A binder for this site on an HNH endonuclease from Vibrionaceae has to cover hydrophobic side chains that lie among charged and polar ones, on a surface made partly of helix and partly of loop. Any polar group buried in the process loses its water and needs a new partner.

The target sequence is: MSNVVQFSMFSGSKKSNTTPPKKSLSPKASREQAALKQDNRCYFCGMHKEPKELNWLDKIGFKAKAHVICSTCNSAAKSRSMDELRIILALKAMDFRTIKIQQYLELREKGVQIDGVRDYKFYFETVE

The starting design, an 83-residue minibinder, is: PSEEYKKALEDFKKALYANKSKLSKSDFNFSEAFLEIAKKDPKFAKNEKIVEYFAEADPEKMGEIKEAYDNLLNVYLEDEKRQ

The predicted pose of the binder on its target:
Amino acid sequence: MSNVVQFSMFSGSKKSNTTPPKKSLSPKASREQAALKQDNRCYFCGMHKEPKELNWLDKIGFKAKAHVICSTCNSAAKSRSMDELRIILALKAMDFRTIKIQQYLELREKGVQIDGVRDYKFYFETVE
Amino acid sequence: PSEEYKKALEDFKKALYANKSKLSKSDFNFSEAFLEIAKKDPKFAKNEKIVEYFAEADPEKMGEIKEAYDNLLNVYLEDEKRQ
């Protein structure tokens, strides 16, 4: 009996035969590997999440299928500039969740500066 | 923050909302943002641009709010002296 022949036949006619070289991963495995590479933290806010809670970052200006973000940042990033996203995340980090971005923009227009918003860095900016 | 500061801040909030219908969107948004920050960071009450904003505020539309702000600032400054 040859286990090699049976495994070769299964490799030839089963999913392992369609499995690319060891570097080609399933879509889920690829996303989970990207999450581990980021220490299971959201690329934008840095919040620690289980790999299954992190989504592919899909935004103009970022390489497709390279980085992962949490659901909150994924939703916040839709239809918003990076400047707006930075403000939203900065206010959240300072526990000013009751301050809307429009309210903050009025302060900034009048020359008021909040250091925590001005100096806020995305997670990806802190690890480079 | 002191109990006097918390009361002064609540008085500012009441003055702001009592005059909301008279205010432009810009003035209401600015004042409400100030309120929310001052709850957590009392020293913001003496921020130079905040002081300037309320000093230049229209007395007819914002006089009550300005008076409440002036009181809030005074309370903060007294608290700061006591540390």
């Amino acid at each position: 009996m040859s286990n090699v022949v049976q495994f070769s036949m299964f490799s030839g006619s089963k999913k392992s035969n369609t499995t690319p070289p060891k570097k080609s991963l399933s879509p889920k495995a690829s996303r989970e590997q990207a999450a581990l590479k980021q220490d299971n933290r959201c690329y934008f806010c840095g919040m620690h999440k289980e790999p299954k809670e992190l989504n592919w970052l899909d935004k103009i200006g970022f390489k497709a299928k390279a980085h992962v973000i949490c659901s909150t940042c994924n939703s916040a990033a839709k239809s918003r500039s990076m400047d707006e996203l930075r403000i939203i995340l900065a206010l959240k980090a300072m526990d000013f969740r009751t301050i809307k971005i429009q309210q903050y923009l009025e302060l900034r227009e009048k020359g008021v500066q909040i250091d925590g918003v001005r100096d806020y860095k995305f997670y990806f900016e802190t690890v480079e | 923050p002191s109990e006097e500061y918390k009361k002064a801040l609540e008085d500012f909030k009441k003055a702001l909302y009592a005059n909301k219908s008279k205010l432009s969107k810009s003035d209401f948004n600015f004042s409400e943002a100030f309120l929310e920050i001052a709850k957590k960071d009392p020293k913001f009450a003496k921020n130079e641009k905040i002081v300037e904003y309320f000093a230049e505020a229209d007395p007819e539309k914002m006089g009550e709010i300005k008076e409440a702000y002036d009181n809030l600032l005074n309370v903060y400054l007294e608290d700061e002296k006591r540390q």

Every structure and every effect on binding described here is computed, and none is measured. The starting binder meets the target mainly through helix 2, with further contacts from helices 3 and 4. Each trial makes one or more mutations in the current lead, the best binder so far, and is compared with it.

In trial 1, E36D leaves the binder with worse predicted binding. On helix 2, E36 hydrogen bonds to target T98 and rests against I99. Aspartate keeps the charge but is one methylene shorter, so it may not reach these partners, although the variant cannot be placed reliably enough to check. E36 stays.

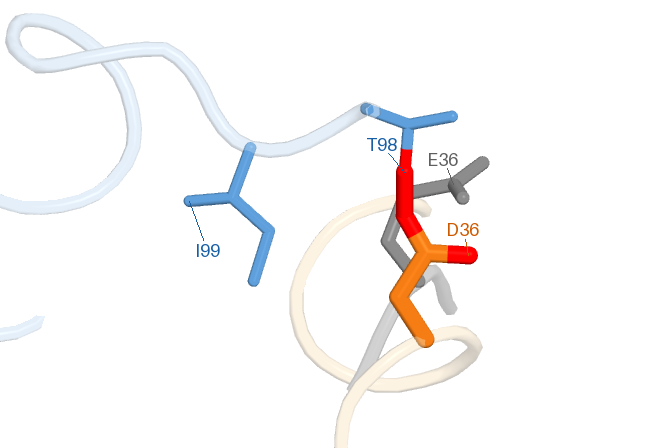
E36D beside target T98 and I99, with the old side chain in gray, the new one in orange and target residues in blue. The close-ups each come from a single predicted structure, whose polar contacts are dashed; the text counts only contacts that most of the models share.

In trial 2, the interaction between the target and the Y53D variant is predicted to suffer. Y53, on helix 4, lies against target K110. Aspartate could in principle pair with that lysine, but no dependable bound arrangement emerges. The cost could come from losing the ring or from adding a charge, and the mutation is dropped.

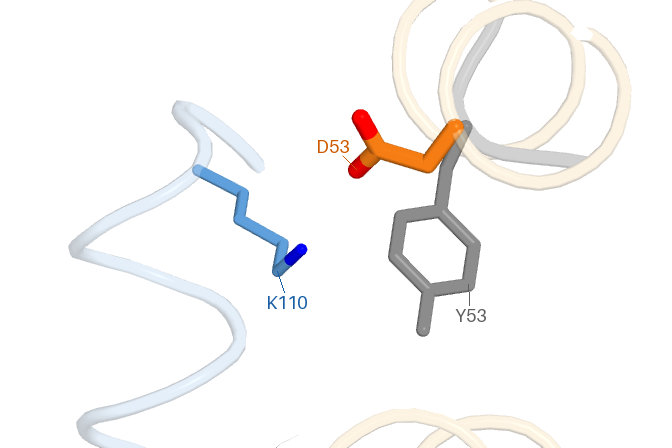
Y53D beside target K110.

Predicted binding under F44Y, trial 3, is improved. F44 on helix 3 touches target V112 and I114. Tyrosine keeps the I114 contact and hydrogen bonds to the backbone of target D115, while binder N29 loses touch with target E106. A hydroxyl on the ring plausibly suits a loop whose backbone has polar groups available. This variant becomes the current lead.

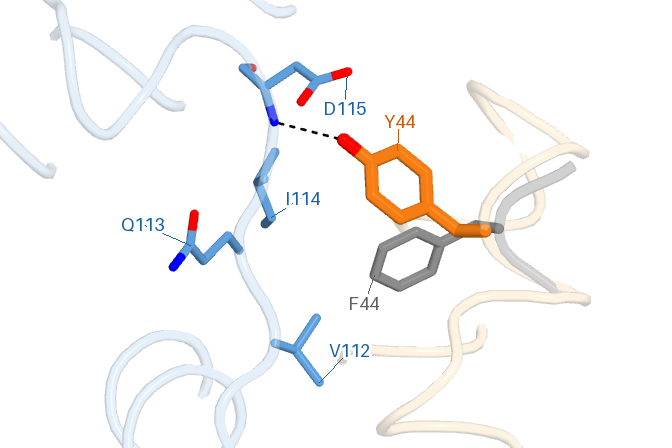
F44Y with target V112, Q113, I114 and D115.

Benchmarked against the current lead, the I37L variant of trial 4 ranks about equally for predicted binding. I37 on helix 2 sits among target F96, L107 and I114. Leucine meets the same residues and adds I99, but binder Y44 loses its contact with I114. The two hydrophobic isomers appear to fill this space similarly well, and I37 is retained.

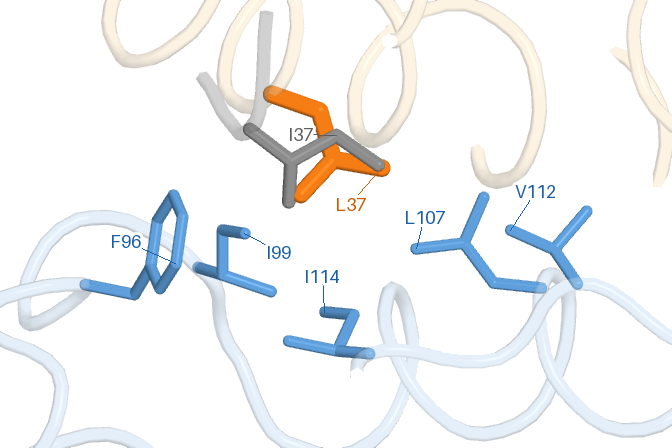
I37L among target F96, I99, L107, V112 and I114.

Against the target, the S26K variant of trial 5 is expected to perform on par with the current lead. S26 on helix 2 hydrogen bonds to target E106, whereas lysine lies along E106 and forms salt bridges with it and E109. The cost of desolvating and ordering a flexible lysine may offset the attraction. The mutation is not carried forward.

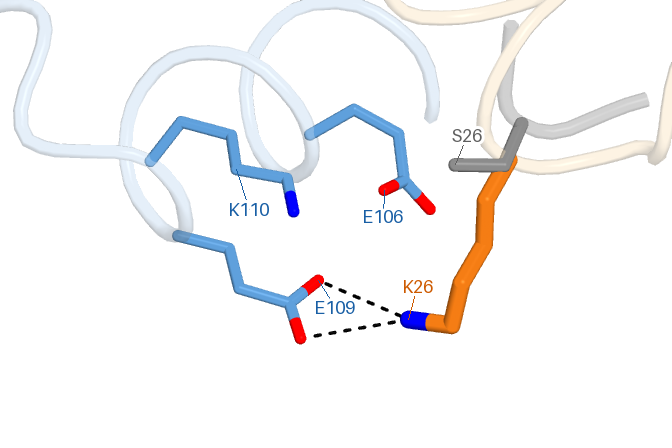
S26K near target E106, E109 and K110.

In trial 6, E36F/I37A/Y44V lowers predicted binding sharply. The variant has no trustworthy pose, so only the old contacts offer an explanation. Phenylalanine cannot make the side-chain hydrogen bond to target T98, alanine offers little to F96, L107 and I114, and valine has no hydroxyl for the D115 backbone. Any of these could contribute, and none is kept.

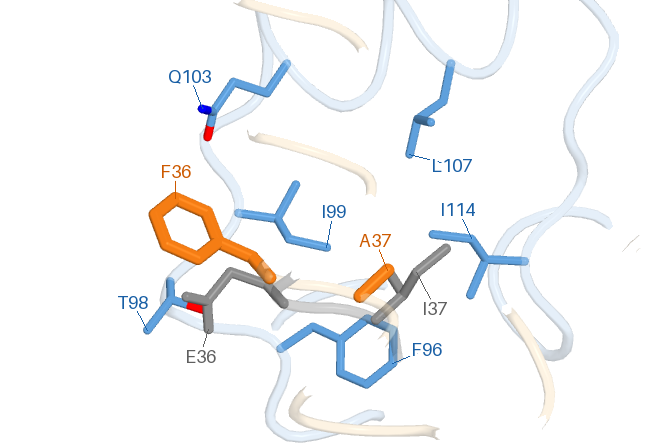
E36F and I37A with target F96, T98, I99, Q103, L107 and I114.

As for A33G, trial 7, the binder ends up with better predicted binding. A33 on helix 2 presses against target Q103 and L107, which glycine only grazes. Binder N29 gains contact with target E106 and binder E32 settles against Q103, while binder E36 leaves target I99. Glycine usually costs helix stability, but removing the methyl may let the helix seat more comfortably. The current lead now carries A33G/F44Y.

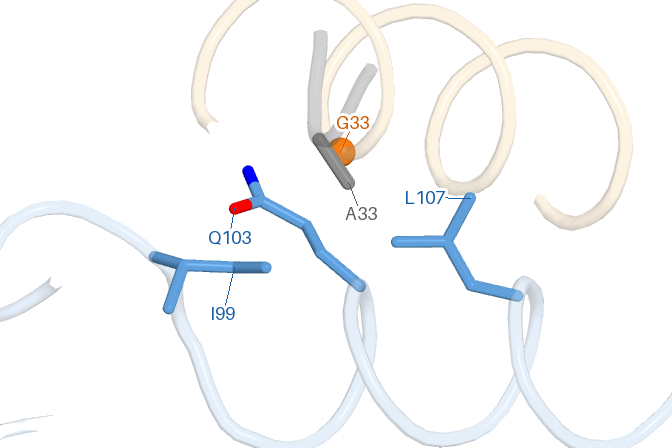
A33G facing target I99, Q103 and L107.

Trial 8 repeats I37L on this background, and the modelled interaction is essentially unaffected. Both isomers contact target F96, I99, L107 and I114, and binder E36 regains I99. The position again seems indifferent to where the side chain branches, and the current lead stands.

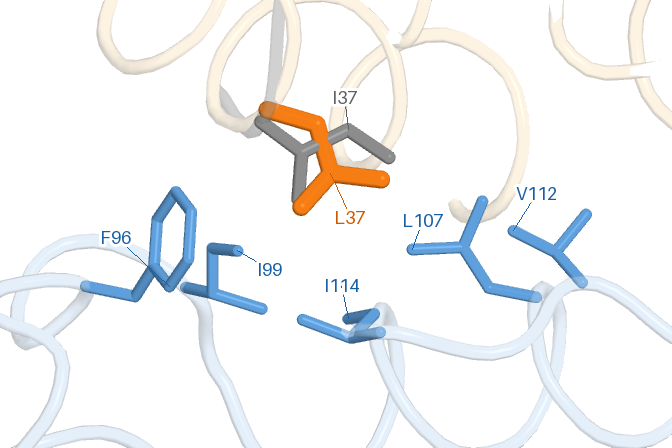
I37L surrounded by target F96, I99, L107, V112 and I114.

Computed binding under S26Y/F30I/I50M, trial 9, is severely impaired. Y26 touches target E106 without serine's hydrogen bond. On helix 2, F30 spans target E106, L107, K110 and V112, while I30 reaches only E106 and L107. On helix 4, M50 keeps isoleucine's contact with V112.

Elsewhere, binder I37 loses target F96 and L107, and new contacts, including a hydrogen bond from binder Y44 to the target Q113 backbone, do not compensate. Poorer hydrophobic packing is a reasonable inference, but no single mutation can be blamed. All are discarded.

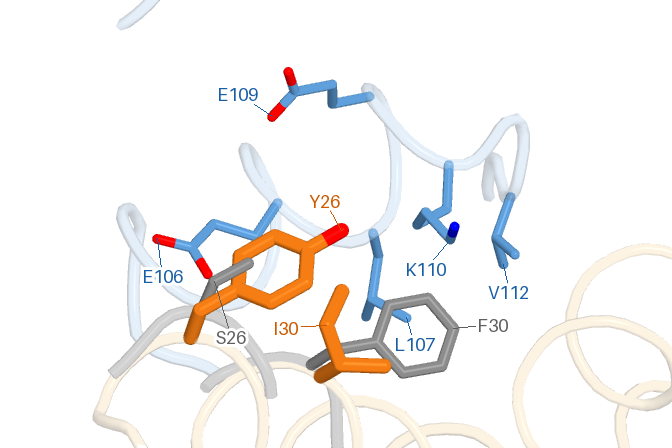
F30I and S26Y with target E106, L107, E109, K110 and V112.

Set against the current lead, the E36Q variant of trial 10 ranks about level for predicted binding. Glutamine keeps the hydrogen bond and packing with target T98 and adds I99, though binder K43 loses its salt bridge to target D115. Taken with E36D, this suggests that reach and hydrogen bonding matter more here than negative charge. E36 remains.

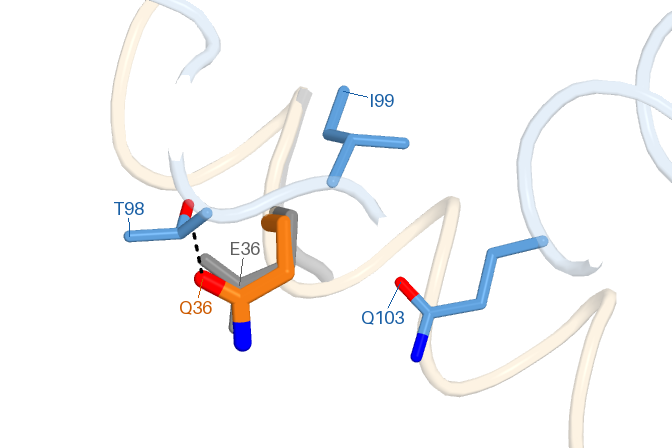
E36Q beside target T98, I99 and Q103.

In trial 11, the N29E/E36D/N47R variant is predicted to perform far worse than the current lead. Beforehand, N29 on helix 2 touches target E106, E36 bonds to target T98, and N47, in a binder loop, hardly reaches target V112. The new contacts cannot be assigned with confidence. E36D is unfavorable alone in the starting design and may contribute, but the shares are unresolved. The variant is set aside.

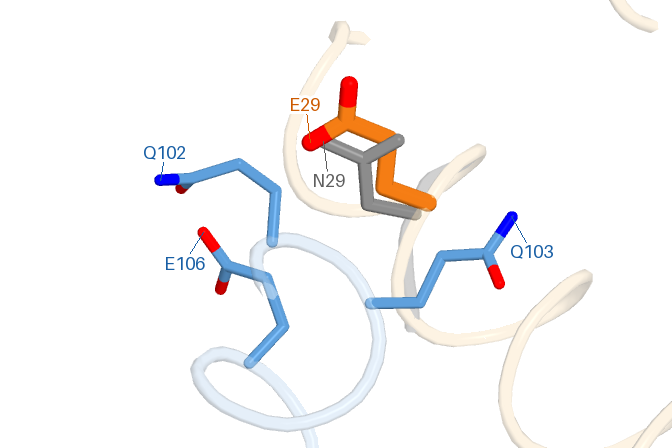
N29E, laid onto the earlier design's pose, near target Q102, Q103 and E106.

In trial 12, S26K/N29E/E36Q keeps predicted binding steady. K26 trades the hydrogen bond to target E106 for packing there and a salt bridge to E109, and Q36 still bonds to target T98. E29 shifts from target E106 to Q102 and Q103, hydrogen bonding to Q103 as binder E32 loses its own bond to it. Glutamate at position 29 is thus tolerated in this company, but the current lead is unchanged.

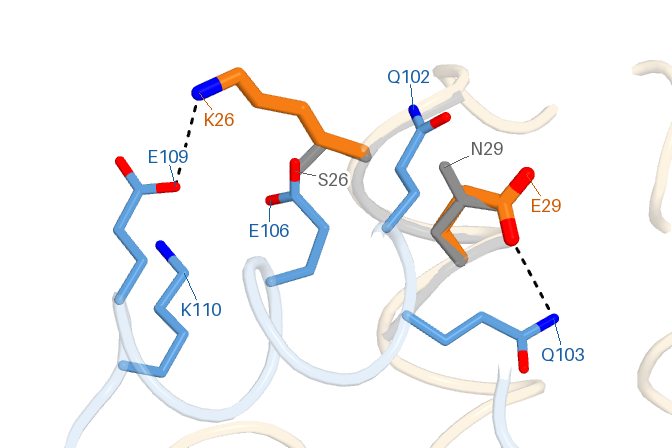
N29E and S26K with target Q102, Q103, E106, E109 and K110.

As for E36K/Y44N/I50M, trial 13, the binder is expected to bind worse. K36 hydrogen bonds to the target T98 backbone and to Q103, and M50 still touches target V112. N44, however, has no lasting contact to replace tyrosine's bond to the target D115 backbone, and the salt bridge from binder K43 to D115 goes too. Lost contact with this loop is a plausible cause, though the trial does not isolate it. Nothing is carried forward.

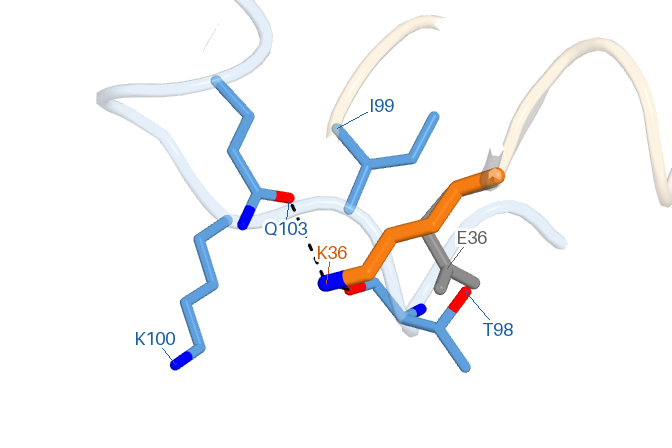
E36K with target T98, I99, K100 and Q103.

In trial 14, the modelled interaction between the target and the E32D/F34D/D41E variant suffers greatly. On helix 2, E32 bonds to target Q103 and F34 only brushes L107, while loop residue D41 just skims target F96. No reliable complex is obtained. A shorter acid might miss Q103, and a charge in place of F34 might disturb the binder's own fold, but both ideas are conjecture. The current lead holds.

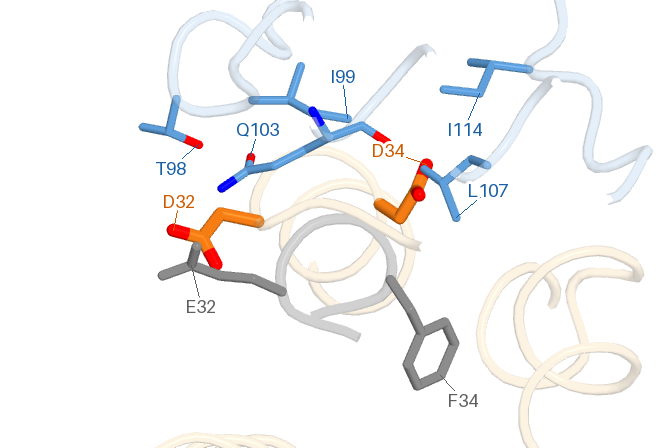
F34D and E32D, laid onto the earlier design's pose, with target T98, I99, Q103, L107 and I114.

Predicted binding under S26K/I37L/D41R, trial 15, is improved. K26 again forms a salt bridge with target E109, L37 keeps isoleucine's hydrophobic partners, and binder E36 regains target I99. Where D41 scarcely meets the target, the longer R41 lies against F96 and hydrogen bonds to the M94 backbone.

Arginine suits such a spot, since it can both cover an aromatic ring and donate to a carbonyl. S26K and I37L are each neutral in earlier trials, which points toward D41R, but it is never tested alone and the combination may matter. All three mutations join the current lead.

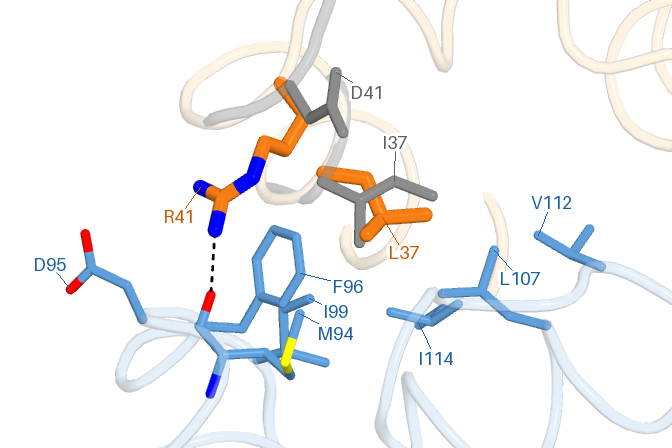
I37L and D41R with target M94, D95, F96, I99, L107, V112 and I114.

Benchmarked against the current lead, the K49R variant of trial 16 ranks about equally for computed binding. From helix 4, either side chain rests on target G111 and V112, and the guanidinium finds no additional partner. K49 stays.

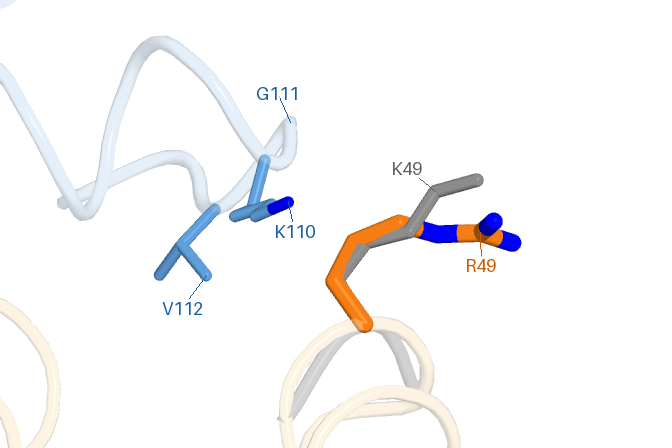
K49R beside target K110, G111 and V112.

Against the target, the Y53A variant of trial 17 is predicted to perform on par with the current lead. Alanine all but gives up the contact with target K110, while binder F30 loses target V112 and binder L37 loses target L107. The ring appears dispensable, so the Y53D penalty may reflect aspartate's charge or poor helix propensity, although the backgrounds differ. Y53 is retained.

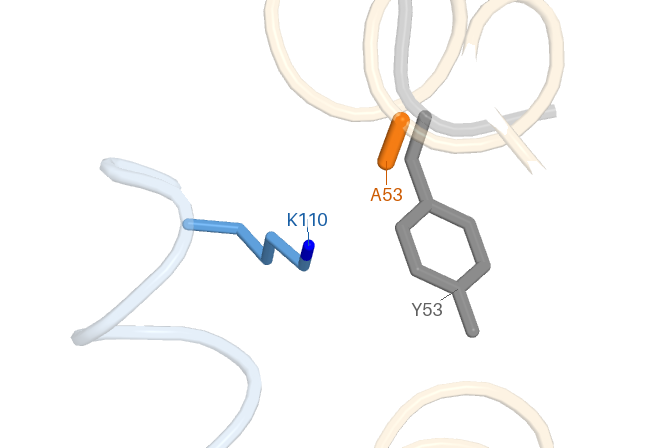
Y53A beside target K110.

In trial 18, N29H keeps predicted binding steady. Asparagine touches target Q102, Q103 and E106, and histidine keeps Q102 and E106. This position seems to accept different polar side chains, and the current lead keeps N29.

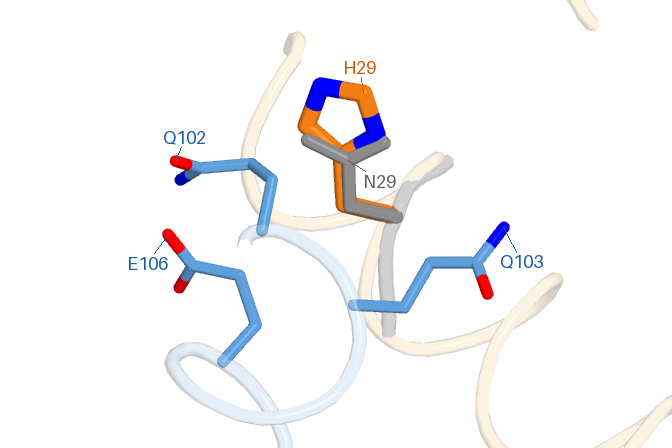
N29H near target Q102, Q103 and E106.

As for Y44M, trial 19, the binder ends up with worse predicted binding. Tyrosine lies on target I114 and bonds to the D115 backbone, whereas methionine makes only glancing contact with V112 and Q113. Binder R41 also loses its bond to target M94, and binder K43 its salt bridge to D115. A flexible hydrophobic chain apparently cannot stand in for a rigid ring that positions a hydroxyl, and Y44 stays.

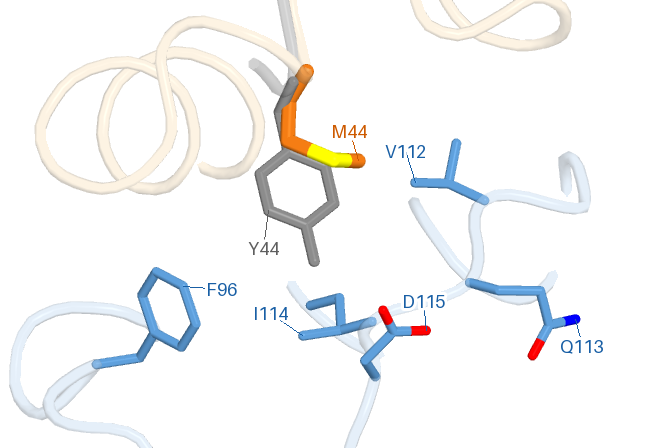
Y44M with target F96, V112, Q113, I114 and D115.

The best design overall is that of trial 15, which carries S26K/A33G/I37L/D41R/F44Y. It ranks far above the start for predicted binding, and its interface is modelled with confidence.

Its sequence is: PSEEYKKALEDFKKALYANKSKLSKKDFNFSEGFLELAKKRPKYAKNEKIVEYFAEADPEKMGEIKEAYDNLLNVYLEDEKRQ

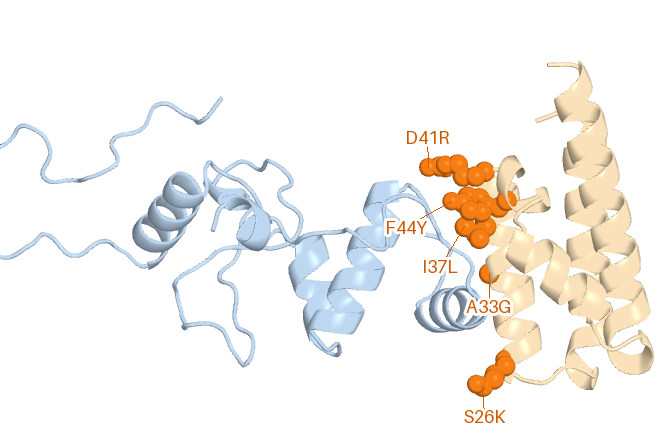
The whole final complex, with the target in pale blue, the binder in pale orange and side chains that differ from the start as orange spheres.

The predictions favor a binder that covers the target's hydrophobic residues from helix 2, with F30 over target L107 and V112, and leucine or isoleucine at 37 among target F96, I99, L107 and I114. Between them, glycine is preferred to alanine at 33. Polar contacts to the target's loops complete the interface. Position 44 does best with tyrosine, which reaches the D115 backbone, and position 36 with glutamate or glutamine, long enough to bond to T98. The best design also pairs binder K26, K40 and K43 with target E109, D95 and D115 respectively, bonds binder E32 to target Q103, and sets binder R41 against target M94 and F96, though the separate value of these contacts is not established.

Binder positions 26, 29, 49 and 53 allow some variation. The predictions argue against aspartate at 36 or 53 and against replacing Y44. With less certainty, because the mutations come in groups, they also argue against shrinking the hydrophobic side chains at 30 and 37 or putting a charge at 34.